# Fitting an antibody to an acidic helix

An aspartate on a helix of the general stress protein from Sporosarcina newyorkensis sits amid other acidic residues, and both chains of our starting antibody Fv reach for it. Every structure and binding outcome here is computed rather than measured.

Target: MHEIFTTEQWEDLLDQSNEVPILLMKHSSTCPISLAAFDAFQRVETDLPKYYLIVQKSRPLSREIEGDLQIRHESPQLFLMKNGNVVWQATHYSIREPAITHAIQEHYA

Starting Fv: VH: QVQLVESGGGLVKPGGSLRLSCVSSGFDIEKHSMSWVRQAPGGGLEWVANIYQFFGLKYYVDSVKGRFTSSRDNTKNSLFLQLNSLRAEDTGIYYCTRRHRGDGNWGQGTLVTVSS VL: DVVLTQSPLSLPVILGQPASISCRSSQSLENGGRKRNLNWFQQRPGQSPRRLIYKISNRDSGVPERFSGSGSGTDFTLEISRVEAEDVGIYYCMQRFQRPYTFGQGTKVEIK

In silico complex, binder last:
Amino acid sequence: MHEIFTTEQWEDLLDQSNEVPILLMKHSSTCPISLAAFDAFQRVETDLPKYYLIVQKSRPLSREIEGDLQIRHESPQLFLMKNGNVVWQATHYSIREPAITHAIQEHYA
Amino acid sequence: QVQLVESGGGLVKPGGSLRLSCVSSGFDIEKHSMSWVRQAPGGGLEWVANIYQFFGLKYYVDSVKGRFTSSRDNTKNSLFLQLNSLRAEDTGIYYCTRRHRGDGNWGQGTLVTVSS
Amino acid sequence: DVVLTQSPLSLPVILGQPASISCRSSQSLENGGRKRNLNWFQQRPGQSPRRLIYKISNRDSGVPERFSGSGSGTDFTLEISRVEAEDVGIYYCMQRFQRPYTFGQGTKVEIK
């Protein structure tokens, strides 16, 4: 998994999603719900690129993602993105290994 | 000072090959995605390739896919474009760019001429 | 492919007058939840292209305030409020909404 910090990296992720689907998590490093979600995200076995940002470190980036996607900010929040669009998302307790694996199977065949 | 300097262009016959170089300074290419853009003699600009920062991911426009290969050498802070099976329509000025807010840094370009 | 059509292709201007360049997209650059990404570039004679505007209306670093971008959907505009001698060159719009990323055909701005 790779941490992103900048709007340039975010624009690259959108572009990369035209090659393969990508996964991006908004993570709150001090929240137990987000820590559990992050752990589940790390454990998912996939050849898809996995990215995350830490909301407390990268608030301007988090706000730009909200504005670009027109999807209300949540933390934790996980996106599966394909061709520059979100094709699946999950928040809070819904970020679980089986849910992520199922979403990958549905959108990456 | 961010600088990108392309070289390796020249005159080549159809079917020939060239290797373009882009030497970068003022930033580490390892930390950025990079691109190649070409400009035809009539002025038309065409996005040719992306070389992404992570996972070894690359994109090539369909007109060059299978003929062009790009790579980077982080120890030399350099980007390369191998041009194979060149055609007359590949003639143009080739620029390397750093992907900074959508290609904010461009080199001065190197001329590739494909002619019999 | 997304085709960008610029108008006019040739734009003679008088120093100190405003100038306006249109870029029309063959399809909307507003789709799904994704923000539009239309850029403007300037190429002065004998130089490489330089980005002026990104994401429709944001000026790049060091770009004079006389340049502004606007638009939505399929119609976008670059405006120069008061043309200066150094503004001579070719201007291109570019979309990064959908692959392959494409440029307009260019607008040549010349004094007089």

Numbering runs sequentially along each chain. Antibody residues are marked heavy or light, and all others belong to the target. That aspartate is D15, sharing its helix with E8, E11, D12, Q16 and E19, while H2, P49, K50 and Y51 lie alongside. Each mutant is built from, and compared with, the incumbent, the best design so far.

## The helix and its margins

What happens to predicted binding with heavy Y52V? It deteriorates sharply. In CDR-H2, the tyrosine hydrogen-bonds to D15 and lies against D15 and Q16. With valine there is no reliable pose to inspect, but a short, branched side chain plausibly cannot fill the ring's place.

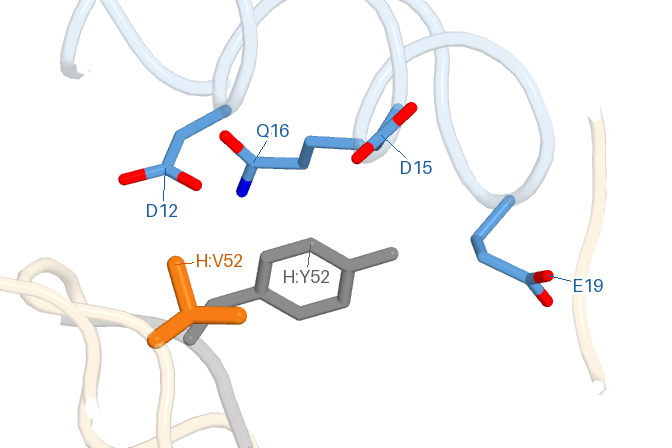
Heavy Y52V near target D12, D15, Q16 and E19, with the old side chain gray, the new one orange and target residues blue. Only one of the repeated predictions is pictured each time, with dashes for its possible hydrogen bonds; a bond that most other predictions lack is treated as absent in the text.

Which way does predicted affinity move with heavy Y59L? It stays about where it is. Leucine rests against E19 as tyrosine does, so this contact seems not to need a ring. Elsewhere, hydrogen bonds to D15 give way to others at G84 and N85.

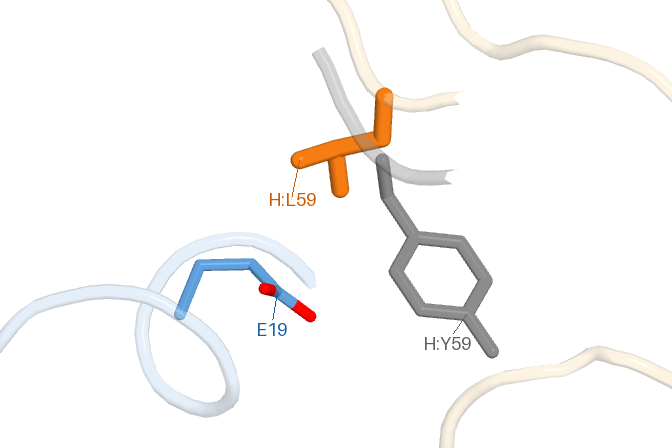
Heavy Y59L beside target E19.

Does light R34Q give the target a stronger predicted partner? No, a roughly equivalent one. This CDR-L1 arginine only grazes L14, D68, G84 and N85, while glutamine settles against L69. The charge apparently contributes little here.

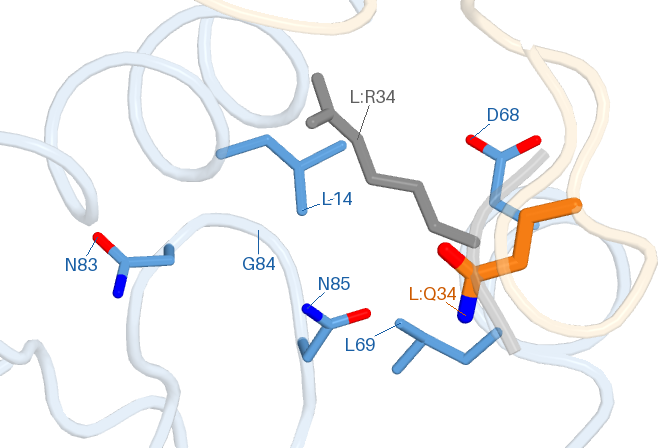
Light R34Q near target L14, D68, L69, G84 and N85.

Is heavy Y52F expected to help or hurt? Neither, to any clear degree. Phenylalanine gives up the hydrogen bond to D15 but covers D12, D15 and Q16. Set beside the valine result, this suggests that the ring matters more than its hydroxyl. The starting design remains the incumbent.

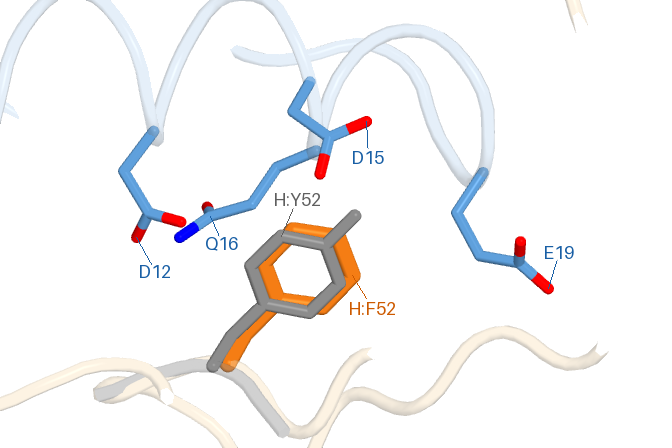
Heavy Y52F against target D12, D15 and Q16.

Is the antibody predicted to bind worse after heavy R101D? No, it binds better in the model, and this mutant becomes the incumbent. The direct contact does not explain why: an arginine lying against E8 becomes an aspartate near that same negative charge. The benefit may come from its CDR-H3 neighbor, heavy H100, which gains hydrogen bonds to D12 and the E8 backbone, although some contacts elsewhere are lost.

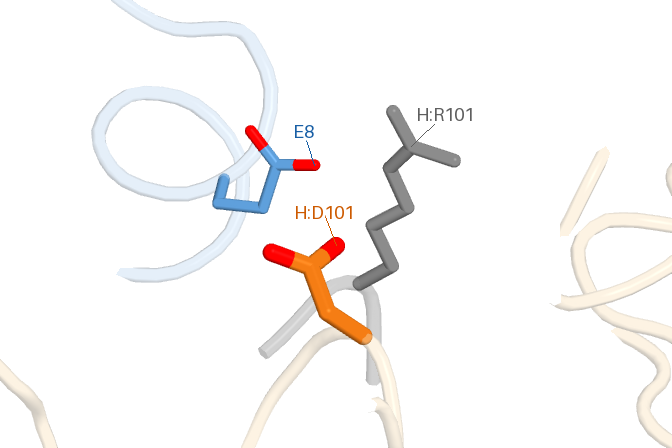
Heavy R101D near target E8, with the old binder laid onto the new pose.

## The strand and loops beside the helix

How does binding respond to heavy F55Y? It probably improves, by the computed comparison. The CDR-H2 ring still nestles against H2, P49 and Y51, and its new hydroxyl reaches the K50 backbone. That added hydrogen bond is the likely benefit, even as light R96 loses a salt bridge to E11. The tyrosine is carried forward.

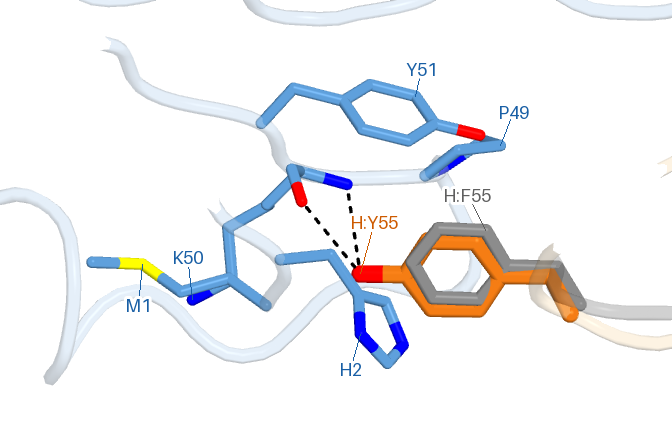
Heavy F55Y among target H2, P49, K50 and Y51.

In which direction does heavy Y55R take predicted affinity? Downward. Arginine keeps the contact with P49 but loses H2, Y51 and the bond to K50. A flexible, charged chain seems a poor substitute for a flat ring among these cyclic side chains.

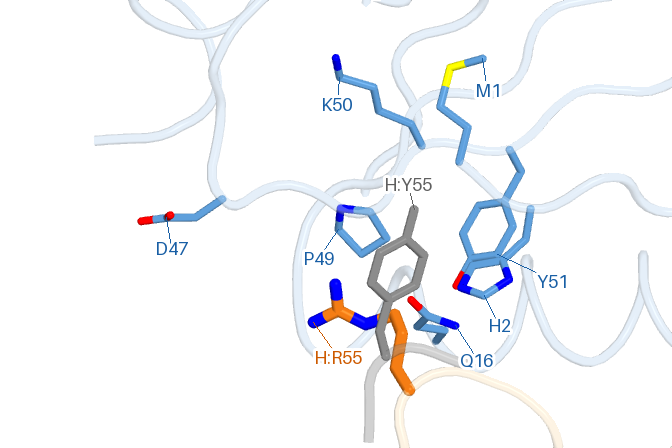
Heavy Y55R near target H2, P49, K50 and Y51.

Do heavy L57I and light K35R, R96D and R99L together make a stronger predicted partner? Yes, and all four pass into the new incumbent. Heavy I57 extends leucine's contact with Q16 to E19, V20 and P49. Light L99, in CDR-L3, simply leans on D15, giving up arginine's salt bridges to D15 and E19; heavy R99 loses its bridges to D12 and D15 too. Light R35 and D96 make no steady target contact. Broader nonpolar contact may outweigh the lost charge pairs, but no single replacement can be credited.

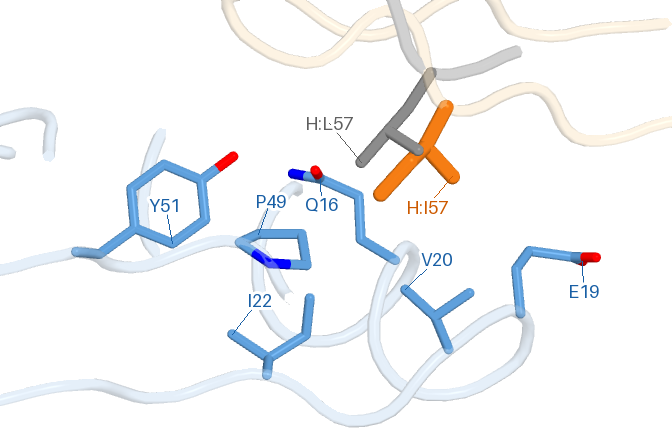
Heavy L57I near target Q16, E19, V20 and P49.

## Where the heavy loops meet the helix

Should we expect heavy S33N to help or hurt? It hurts badly in the prediction. Asparagine keeps this CDR-H1 serine's hydrogen bond to D12 and presses closer, but heavy H100 loses its hydrogen bonds to E8 and D12. The larger side chain may crowd its neighbor away from the helix.

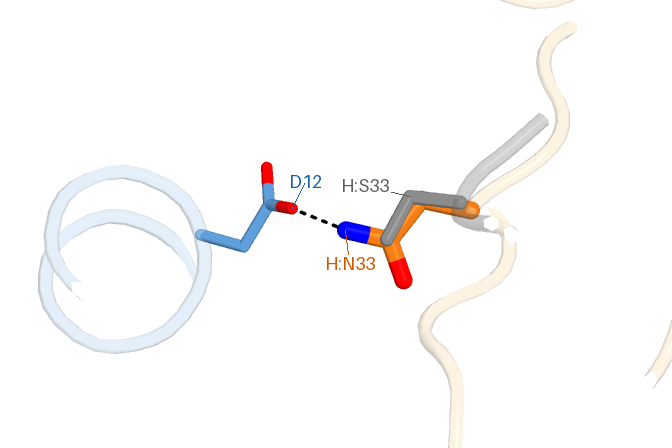
Heavy S33N beside target D12.

Is modelled binding worse with heavy Y52F, F54M and I57Y plus light N37K? Yes, far worse. Heavy F52 lacks the hydrogen bond to D15, heavy M54 leaves H2 for I4, Q9 and Q16 while retaining Y51, and heavy Y57 loses E19. Light K37 turns a hydrogen bond with E11 into a salt bridge. Heavy Y52F alone is neutral in an earlier background, which points toward the other replacements or their combination, though the contacts identify no culprit.

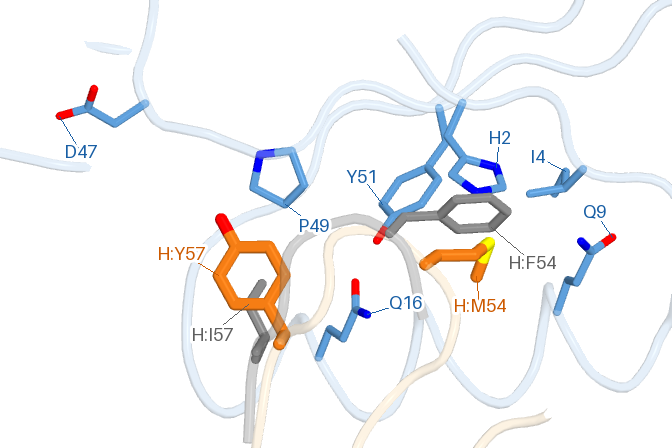
Heavy F54M and I57Y near target H2, I4, Q9, Q16, P49 and Y51.

What becomes of predicted binding when the present incumbent carries heavy Y52V? It deteriorates steeply again. Tyrosine spans D12, D15 and Q16 and hydrogen-bonds to D15, whereas valine reaches only Q16. Heavy I57 also slips off P49, and light N37 off E11. This supports the idea that the helix needs a broad ring here.

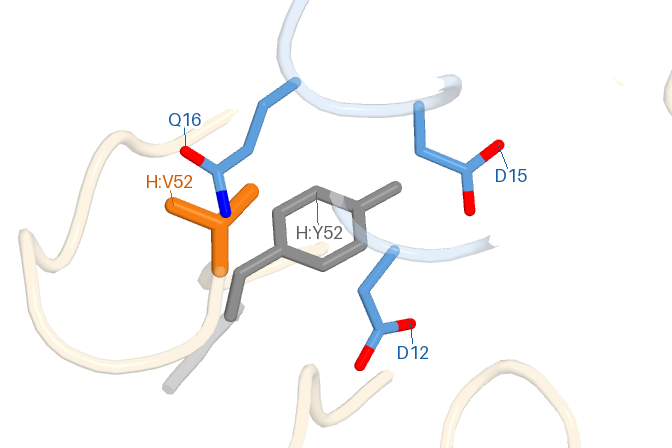
Heavy Y52V facing target D12, D15 and Q16.

## The tip of CDR-H2

Where does computed affinity go with heavy F54H? Essentially nowhere. Phenylalanine touches H2 and Y51; histidine lets go of Y51 but adds a hydrogen bond to H2. The exchange appears about even, so heavy F54 stays.

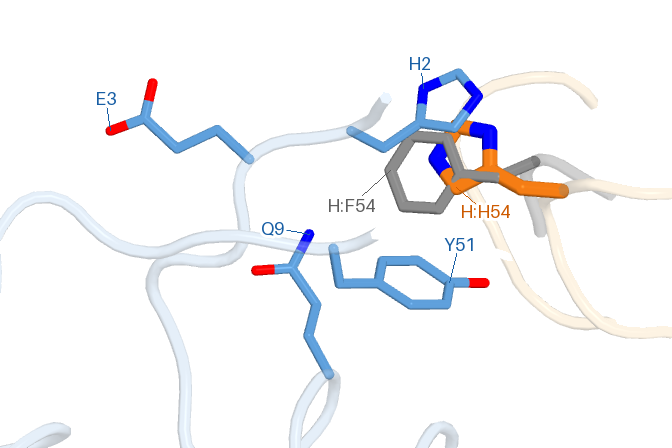
Heavy F54H near target H2 and Y51.

Would heavy Y55G give the target a stronger partner in the model? No, a weaker one. Without a side chain, the residue only brushes H2 and Y51, and the P49 contact and K50 hydrogen bond disappear. Light N37 also releases E11. As with arginine, losing the ring and its hydroxyl is the likely cost.

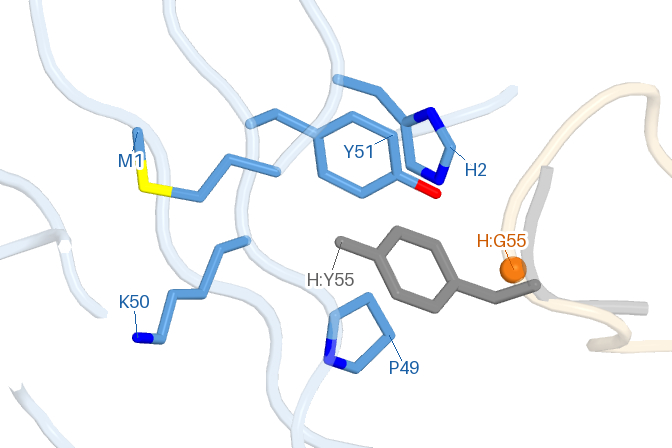
Heavy Y55G near target H2, P49, K50 and Y51.

Are heavy F54W, Y55I and I57T with light L99M predicted to help or hurt? They hurt greatly. Heavy W54 adds I4 and Q9 to its contacts, and light M99 adds N18. However, heavy I55 loses H2 and the K50 bond, and the smaller, polar heavy T57 loses V20 and P49. These losses could explain the decline, though the replacements arrive together.

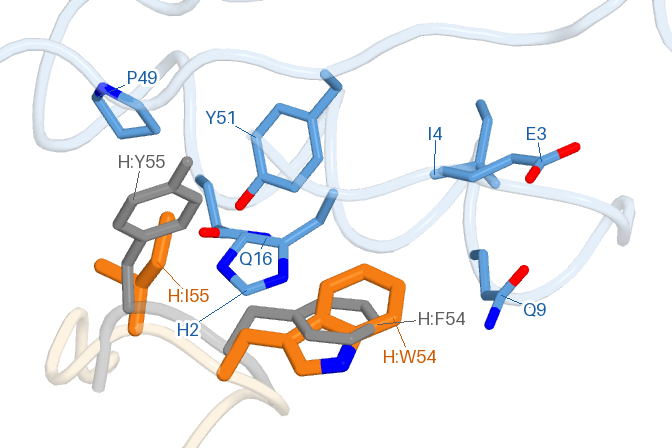
Heavy Y55I and F54W near target H2, I4, Q9, P49 and Y51.

Does heavy F54W alone make a worse predicted binder? No, it comes out about the same. Tryptophan meets H2 and Y51 just as phenylalanine does, and the incumbent stands. The position seems to accept rings of different sizes, so tryptophan by itself is unlikely to account for the preceding mutant's decline.

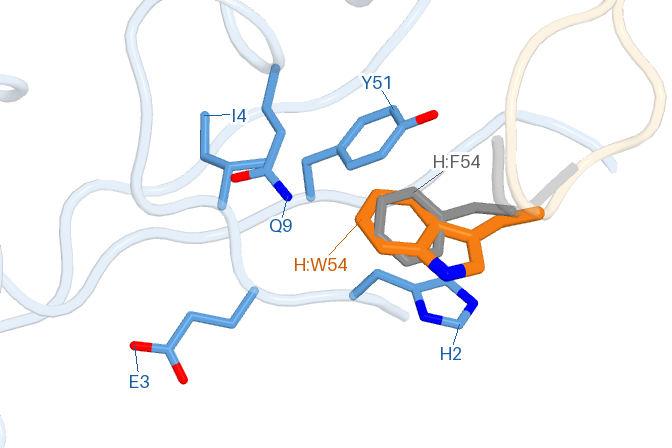
Heavy F54W near target H2 and Y51.

## Both chains around D15

What happens in the model with heavy Y59E and R99Y plus light L99F and Y101S? Predicted binding deteriorates severely. Heavy E59 brings a negative charge close to E19. Heavy Y99 gains a hydrogen bond to D15, where arginine makes only glancing contact, but heavy Y52 loses its own. Light F99 leaves D15 and just skims N18, while light S101 loses both the ring contact and the hydrogen bond to D15. Repulsion and a less enclosed D15 are plausible causes that this mutant cannot separate.

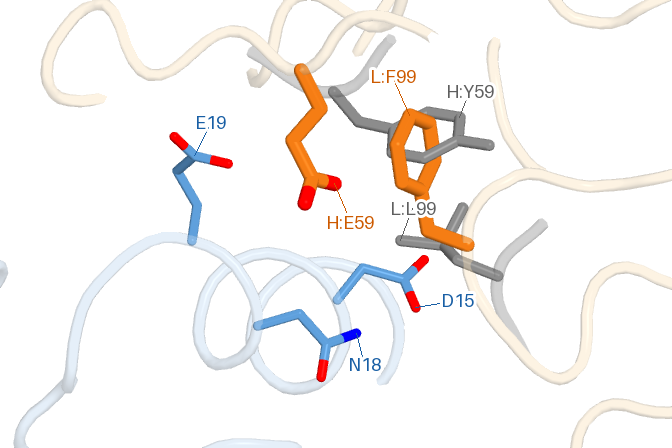
Heavy Y59E and light L99F near target D15, N18 and E19.

Which way does expected affinity move with heavy Y52H and Y55F plus light N31M and L99Y? Far downward. Heavy H52 loses D12 and the hydrogen bond to D15, and heavy F55 gives up the K50 bond. Light M31 trades a faint touch on D68 for contact with L14, and light Y99 stays against D15. Heavy I57 also pulls away from E19, V20 and P49. Undoing heavy F55Y probably contributes, but the rest of the loss cannot be assigned.

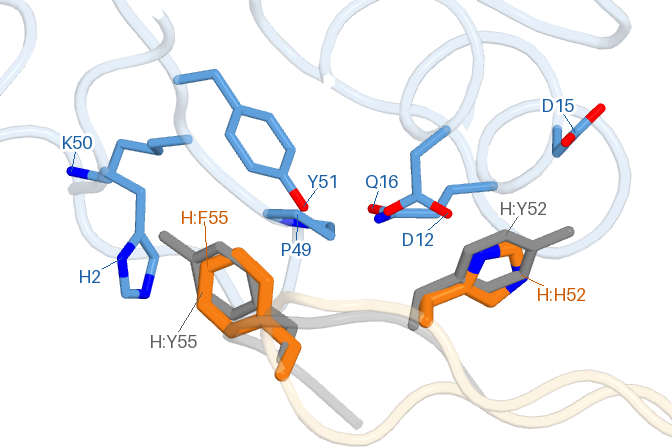
Heavy Y55F and Y52H near target H2, D12, D15, Q16, P49, K50 and Y51.

## What this target asks for

The best design carries heavy F55Y, L57I and R101D with light K35R, R96D and R99L. It is predicted to bind far better than the start, with a confidently modelled interface.

Final Fv: VH: QVQLVESGGGLVKPGGSLRLSCVSSGFDIEKHSMSWVRQAPGGGLEWVANIYQFYGIKYYVDSVKGRFTSSRDNTKNSLFLQLNSLRAEDTGIYYCTRRHDGDGNWGQGTLVTVSS VL: DVVLTQSPLSLPVILGQPASISCRSSQSLENGGRRRNLNWFQQRPGQSPRRLIYKISNRDSGVPERFSGSGSGTDFTLEISRVEAEDVGIYYCMQDFQLPYTFGQGTKVEIK

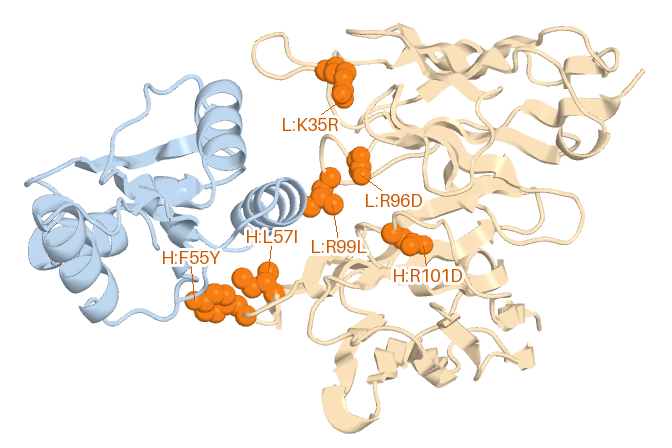
The final complex, with the target pale blue, the binder pale orange and side chains that differ from the start as orange spheres.

Along the helix, the predictions favor tyrosine or phenylalanine at heavy 52 to cover D12, D15 and Q16, and a small serine at heavy 33, with heavy H100 bonded to E8 and D12. Aspartate is preferred to arginine at heavy 101, perhaps indirectly. The best design also encloses D15 with light L99 and Y101 and holds E11 with light N37 and K55, though none of these is tested alone.

Beside the helix, they favor tyrosine at heavy 55, with its ring against H2, P49 and Y51 and its hydroxyl at the K50 backbone. Heavy 54 accepts phenylalanine, histidine or tryptophan. Isoleucine at heavy 57 spans from Q16 to P49, although its support comes from a combined mutant.

The predictions argue against valine at heavy 52, arginine or glycine at heavy 55, and asparagine at heavy 33. Acidic as this site is, they favor well-fitted rings and hydrogen bonds over simply supplying positive charge.